# Designing a minibinder against an SseB N-terminal domain protein

The target was an SseB protein N-terminal domain-containing protein from Planctomycetota.

Target sequence: MEFVSESEVNEVLSSQGIEHDPRGDEKIFLKMNAGDEHVRLHLSTAESPVEPADGATVISVEMERLPQVIEHIIHLLHMDQILLVPVGKWRKVFDAVAFSLAENEDWQEIDAAATVELNTRDPLLCEPQDFHTLIALIGALMNDADSEGQGMLMISPAAPILIEVNPAGAIRIDLGNQVLADELEDAFVR

Starting binder: GLTFEEFAEQVIEEIEEMIEFAEKQREKAKREGDEEAEEILEKYIFMLERRHEKFVDVLERLLENQ

Computed backbone of the complex, before any changes:
């Protein structure tokens, strides 16, 4: 996993039709432009206070299984590269997972290298060799009692895929074409 | 917004508080005989101390370049 420039992700967002939703000063919100091919999925636990978007297909999942469900989605959508963007700044994410991942050597190498990036939203670029660390990070975020500001956005540089991990027990999935949606609907909605 | 110098100073102060709290929790775990919690807290404190040293080094270099 390596930090890349936020300007690079802004070009990806523009090419995928993903926009900033101006809801807050200290947090970013991303939305995919509505179109005929826009598909919305909402995976949540029974206890989650997070409301699904209008028109989202809602799938019930258990908190313990959310990391595994994300791993399965990454595979089904053939995601070879993932840009991770924190909803707040990286400092909040690194602090939230610090205790849970203190024994995770791969994460500790990333933690050891991060300085200026902690005060930014510069994306972490993940490739397939990083996915086990990515899933561990998601698991640690979902186990954090303080969910405010620790949300994570996952963006594909190659396809119109936006995933938002909410530590309050929800995962939002926005897909910009029906072929991608068919891959997931065949697996989850059948 | 904060300059990076101001951010680094804030991080250093907050890490010192986190270490203080974590050391108290480790001593509590030791008194209660919870060896698993004590070991986890030792690794957490080690990570915090590494992060603290890194930011102190960064801040010192910034002040020298001013």
């Amino acid at each position: 996993m390596e930090f890349v420039s936020e300007s690079e992700v802004n070009e990806v967002l523009s090419s995928q039709g993903i926009e900033h939703d101006p809801r807050g000063d200290e947090k970013i919100f991303l939305k995919m432009n509505a179109g005929d091919e826009h598909v919305r999925l909402h995976l949540s636990t029974a206890e989650s206070p997070v409301e699904p978007a209008d028109g989202a297909t809602v799938i019930s999942v258990e908190m313990e299984r959310l990391p595994q469900v994300i791993e399965h989605i990454i595979h089904l959508l053939h995601m070879d590269q993932i840009l991770l963007v924190p909803v707040g700044k990286w400092r909040k994410v690194f602090d939230a997972v610090a205790f849970s991942l203190a024994e995770n050597e791969d994460w500790q190498e990333i933690d050891a290298a991060a300085t200026v990036e902690l005060n930014t939203r510069d994306p972490l670029l993940c490739e397939p060799q990083d996915f086990h660390t990515l899933i561990a990070l998601i698991g640690a975020l979902m186990n954090d009692a303080d969910s405010e500001g620790q949300g994570m956005l996952m963006i594909s540089p190659a396809a119109p895929i936006l995933i938002e991990v909410n530590p309050a027990g929800a995962i939002r999935i926005d897909l910009g074409n029906q072929v991608l949606a068919d891959e997931l609907e065949d697996a989850f909605v059948r | 917004g904060l300059t990076f110098e101001e951010f680094a100073e804030q991080v250093i102060e907050e890490i010192e508080e986190m270490i203080e709290f974590a050391e108290k929790q480790r001593e509590k775990a030791k008194r209660e005989g919870d060896e698993e919690a004590e070991e986890i807290l030792e690794k957490y404190i080690f990570m915090l101390e590494r992060r603290h040293e890194k930011f102190v080094d960064v801040l010192e270099r910034l002040l020298e370049n001013q």

All structures and binding outcomes here came from computation, not from experiment.

## The two binder helices

The first variant combined F7L and E14L in helix 1 with M47F and V58N in helix 2. Binder F7 had rested against target R91, L118 and N119, E14 had formed a salt bridge with R91, M47 had touched A98, and V58 had touched T115. (Throughout, residues numbered above 66 are the target's, and the rest are the binder's.) Carrying these mutations, the binder was probably far weaker than the starting design, which remained the reference, the best design so far. No reliable complex emerged, so the cause was unclear.

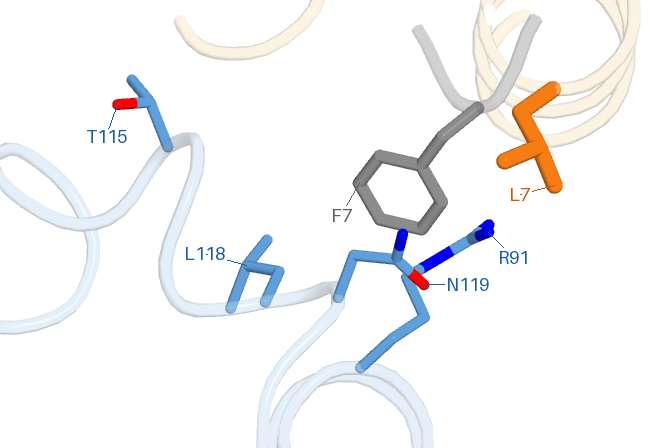
F7L overlaid on the reference pose near R91, T115, L118 and N119, with the old side chain gray, the new one orange and target residues blue. Only one of the repeated predictions is pictured each time, with dashes for its possible hydrogen bonds; the text goes by what most predictions agree on, which may be fewer bonds.

Next came F4Y, I40K, K43A and F55L. F4 had contacted T115 and V116, I40 had met F99, K43 had paired with E103, and F55 had covered T115 and L118. With these in place, predicted binding was much stronger, and this variant became the reference. K40 reached F99, S100 and E103, A43 sat against A102 and E103, L55 kept T115, and Y4 only grazed the target. R50 traded its hydrogen bond to Q108 for a salt bridge with E109. The small alanine may have let helix 2 settle closer, though no mutation was tested alone.

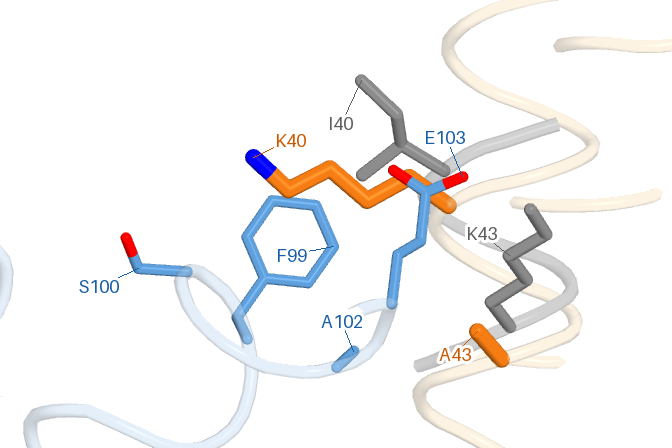
I40K and K43A beside target F99, S100, A102 and E103.

The third variant carried F7L, E14L, L41I and A43S. F7 had touched L118 and N119, E14 had paired with R91, L41 had met F99, and A43 had faced A102 and E103. With these in place, predicted binding fell sharply, and the binder could not be placed with confidence. F7L and E14L had now appeared in two poor variants, making the pair suspect, perhaps because leucines offer R91 no polar partner.

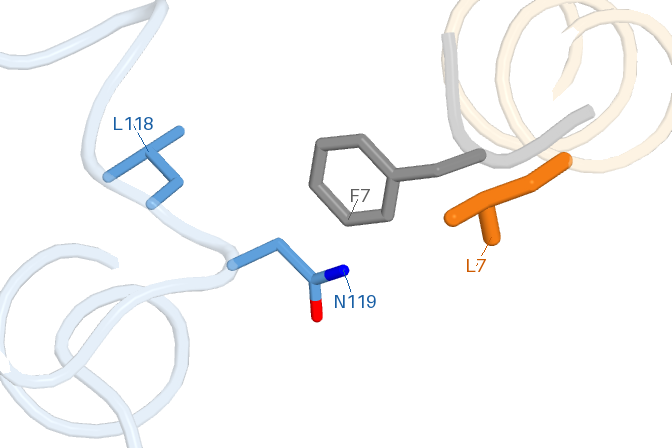
F7L overlaid on the reference pose near target L118 and N119.

Y4R, K40Y, K54I and L55K followed. Y4 had brushed T115 and V116, K40 had spanned F99, S100 and E103, and K54 and L55 had both touched T115. Carrying this set, the binder was probably much weaker than the reference. Its pose was uncertain, but lysine at 55 may have put a charge on a largely nonpolar patch.

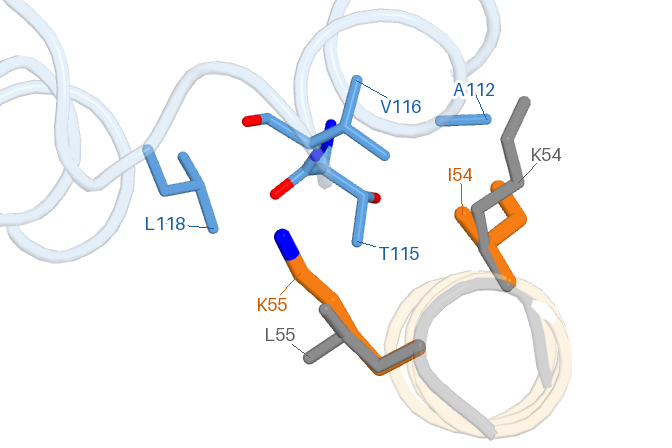
L55K and K54I overlaid on the reference pose near target A112, T115, V116 and L118.

E14Q, Y44F and K54G altered the salt bridge partner of R91, the ring against A98 and F99, and a contact with T115. With them in place, predicted binding was far weaker than for the reference. No dependable pose was found. Glycine removes side-chain packing and tends to destabilize helices, which may have contributed.

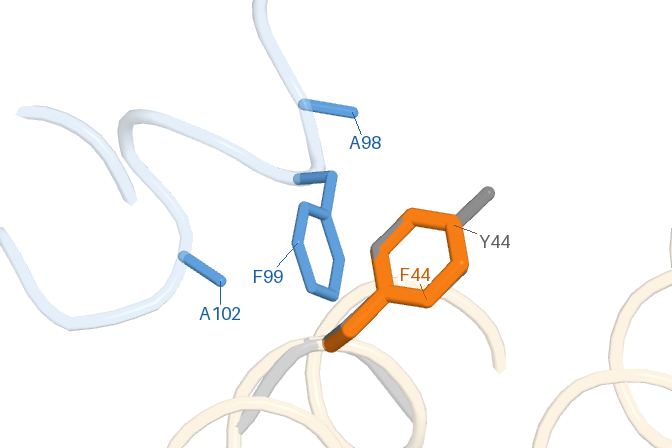
Y44F overlaid on the reference pose near target A98, F99 and A102.

## The face of helix 2

M47L and K54L were tried together. M47 had lain among A98, A102, Q108 and D111, while K54 had touched T115. With both in place, predicted binding rose, and the variant became the reference. L47 contacted D111, L54 covered A112 and T115, and Y4 gained a hydrogen bond to the V116 backbone. Leucine plausibly suited the methyl groups of A112 and T115 better than lysine did, although M47L may have shared the credit.

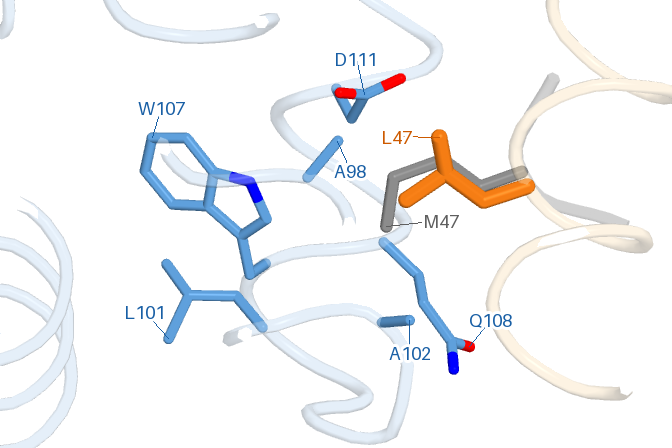
M47L among target A98, L101, A102, W107, Q108 and D111.

The next variant carried L41V, Y44F, L47V and L54E. L41 had touched F99, Y44 had met A98 and F99, L47 had met D111, and L54 had covered A112 and T115. So changed, the binder was probably far weaker, and it lacked a trustworthy pose. Valines are shorter and less suited to helices, and glutamate may have been unwelcome near the acidic D111.

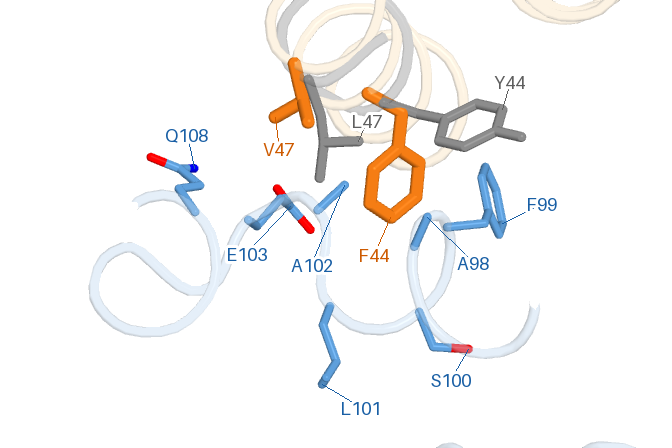
Y44F and L47V overlaid on the reference pose near target A98, F99, S100, L101, A102, E103 and Q108.

A8Y, Y44E, R50E and V58T came next. A8 had grazed L118, Y44 had lain against A98 and F99, R50 had engaged E109 and A112, and V58 had touched V116. With these in place, predicted binding was much weaker than for the reference. The model settled on no clear complex. A likely factor was adding two glutamates opposite an acidic surface, one replacing the partner of E109.

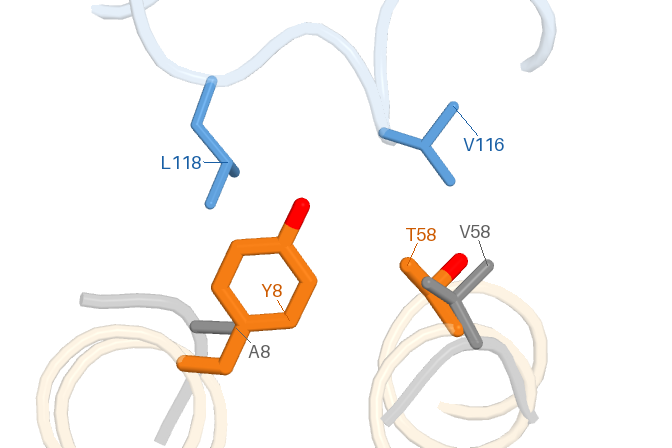
A8Y and V58T overlaid on the reference pose near target V116 and L118.

A43V and L55V introduced two valines. A43 had faced A102 and E103, and L55 had reached T115, V116 and L118. With the pair in place, predicted binding fell. V43 kept the same neighbours, but V55 held only L118, and K40 lost S100. Valine was perhaps too short at 55, or too bulky at 43.

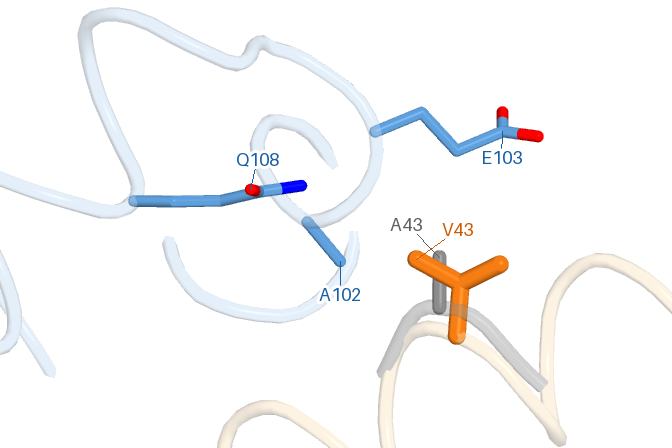
A43V beside target A102, E103 and Q108.

## Around target R91, V116 and L118

Another variant combined F7V, L41H, L47Y and V58L. F7 had touched L118 and N119, while the other three had met F99, D111 and V116, respectively. Carrying these, the binder was probably far weaker than the reference. V7 lost N119, H41 and L58 kept their partners, and Y47 spread over A102, Q108 and D111. K40 gained polar bonds, but A43 lost A102 and R50 lost A112. The bulky tyrosine may have displaced helix 2.

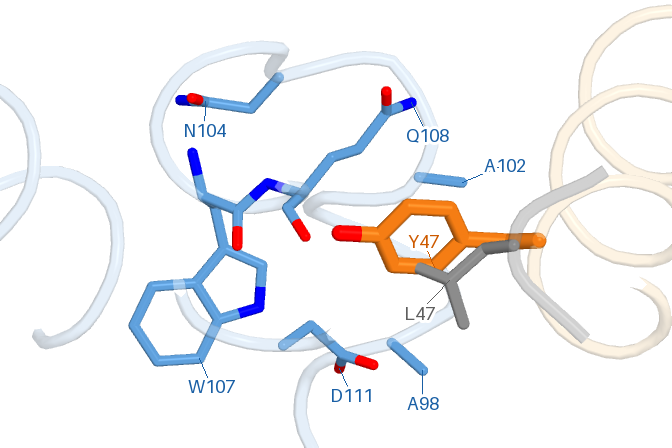
L47Y among target A98, A102, N104, W107, Q108 and D111.

F7E, M18W and L62V followed. F7 had rested on L118 and N119, whereas M18 and L62 had made no lasting target contact. With these in place, predicted binding was stronger, and this variant became the reference. E7 formed a salt bridge with R91 and a hydrogen bond with N119 while still touching L118. W18 reached D95, and V62 stayed off the interface. Glutamate seemed a good match for these polar neighbours, though the tryptophan may also have helped.

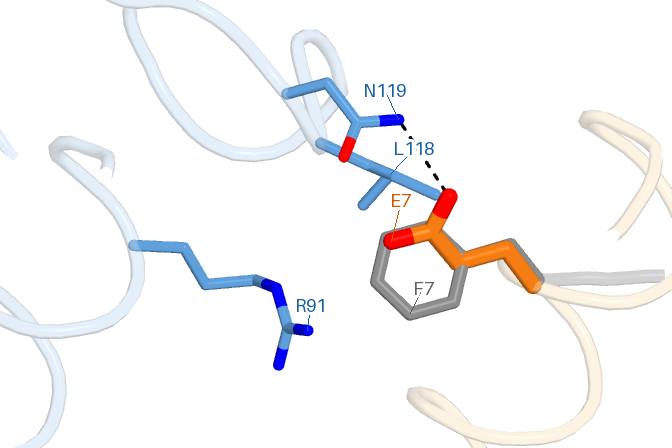
F7E beside target R91, L118 and N119.

Y4F, V11W and L55Y were then combined. Y4 had bonded to the V116 backbone and touched L118, V11 had met R91, and L55 had covered V116 and L118. With them in place, predicted binding fell steeply. F4 lost steady contact, W11 touched R91 and N119, and Y55 kept only L118. R50 also lost its salt bridge. The missing hydroxyl at 4 and crowding by the larger rings were both plausible causes.

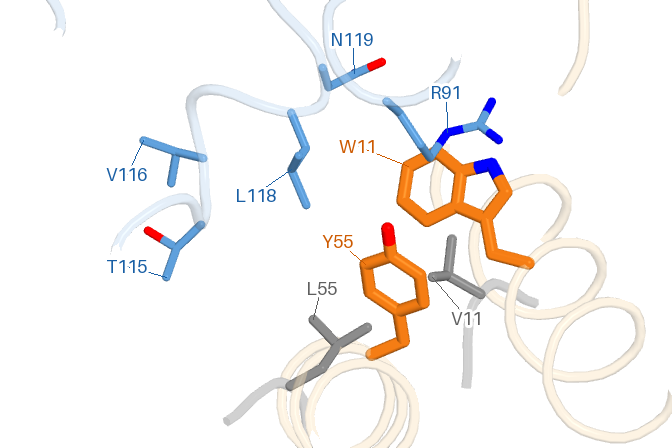
L55Y and V11W near target R91, T115, V116, L118 and N119.

## Around target E109, D111 and A112

The next set was K40N, Y44M, R50K and R51H. K40 had touched F99 and S100, Y44 had met A98 and F99, and R50 had paired with E109. R51 had bridged D95 and D111 and bonded to the F94 backbone. Carrying this set, the binder was probably much weaker, and its placement was unresolved. Histidine, shorter and mostly neutral, was unlikely to reproduce the R51 network.

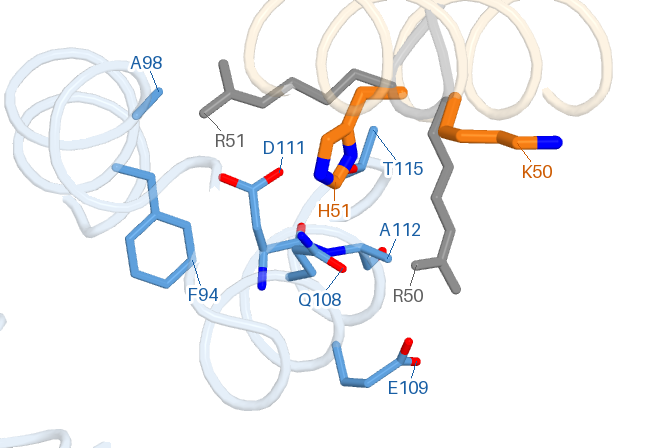
R51H and R50K overlaid on the reference pose near target F94, A98, Q108, E109, D111, A112 and T115.

Y4F, E7Y, A43Q and R50K changed the residues bonded to V116, R91 and E109, along with the alanine facing A102 and E103. With these in place, predicted binding was far weaker than for the reference. No credible pose resulted, possibly because the hydroxyl at 4 and the charge at 7 vanished together.

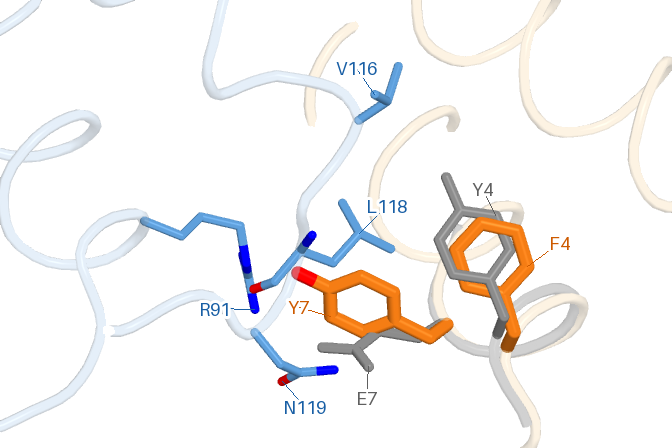
E7Y and Y4F overlaid on the reference pose near target R91, V116, L118 and N119.

Y4H, Y44F, R50W and L54F came next. Y4 had engaged V116 and L118, Y44 had met A98 and F99, R50 had met E109 and A112, and L54 had covered A112 and T115. With these in place, predicted binding dropped sharply. F44 and F54 kept their contacts, but H4 disengaged, W50 retained only A112, and E7 lost L118 and N119. The loss of polar bonds probably mattered.

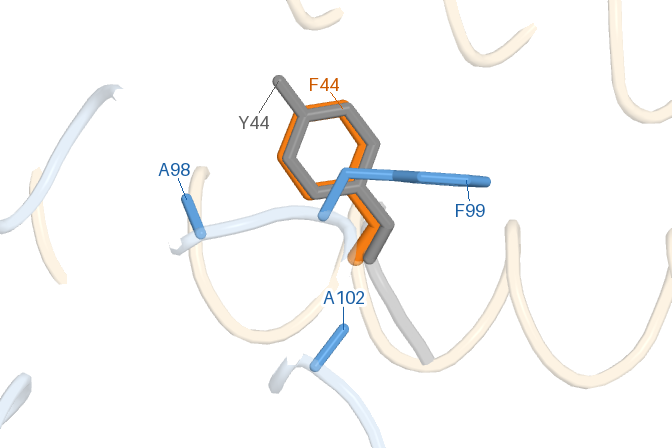
Y44F beside target A98, F99 and A102.

V11A, A43S and L54I replaced residues touching R91, the A102 and E103 pair, and the A112 and T115 pair, respectively. Carrying them, the binder was probably no different in strength from the reference, which was retained. S43 and I54 preserved their contacts, suggesting that similar sizes were tolerated. A11 only skimmed L118, and E14 lost its salt bridge at no evident net cost, perhaps because E7 could serve R91.

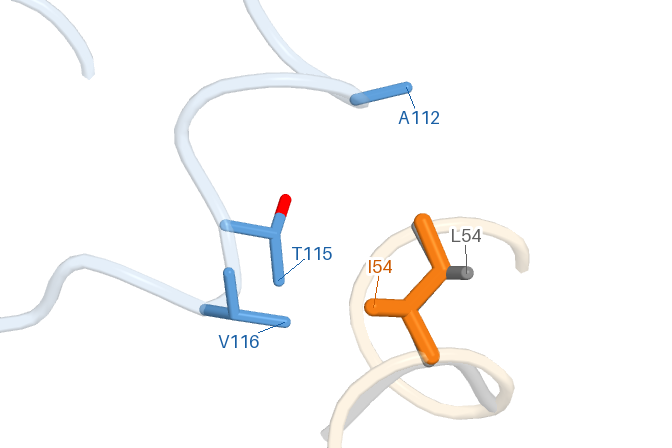
L54I beside target A112, T115 and V116.

## The whole interface

The best design carried F4Y, F7E, M18W, I40K, K43A, M47L, K54L, F55L and L62V. It had a confidently modelled interface and was predicted to bind far better than the start.

Final binder: GLTYEEEAEQVIEEIEEWIEFAEKQREKAKREGDEEAEEKLEAYIFLLERRHELLVDVLERVLENQ

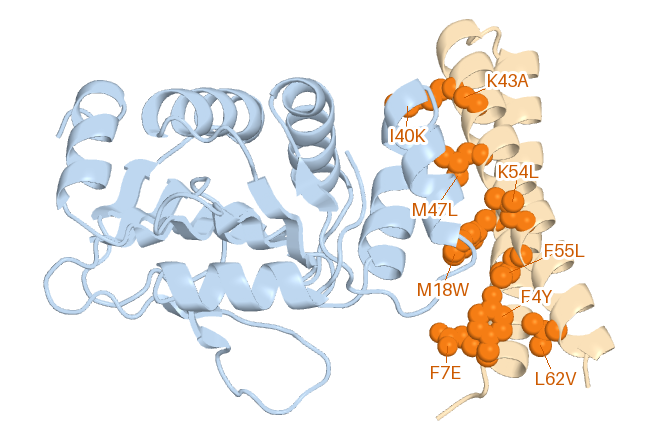
The final complex, with the target pale blue, the binder pale orange and side chains that differ from the start as orange spheres.

Because mutations came in groups, the preferences at individual positions remained inferences. On helix 1, the predictions favored tyrosine at 4 to bond with the V116 backbone, and glutamate at 7 for R91 and N119, accompanied by E14 near R91 and W18 against D95. On helix 2, they favored arginines at 50 and 51 facing the acidic E109, D95 and D111. K40, L41 and Y44 covered F99, and a small residue at 43 suited A102 and E103. Medium aliphatic side chains fitted at 47, 54, 55 and 58, with the last three lying along A112, T115, V116 and L118.

The predictions disfavored variants that replaced Y4, Y44 or either arginine, put large rings at 11, 47, 54 or 55, shortened L55, or added glutamate to the contact face of helix 2.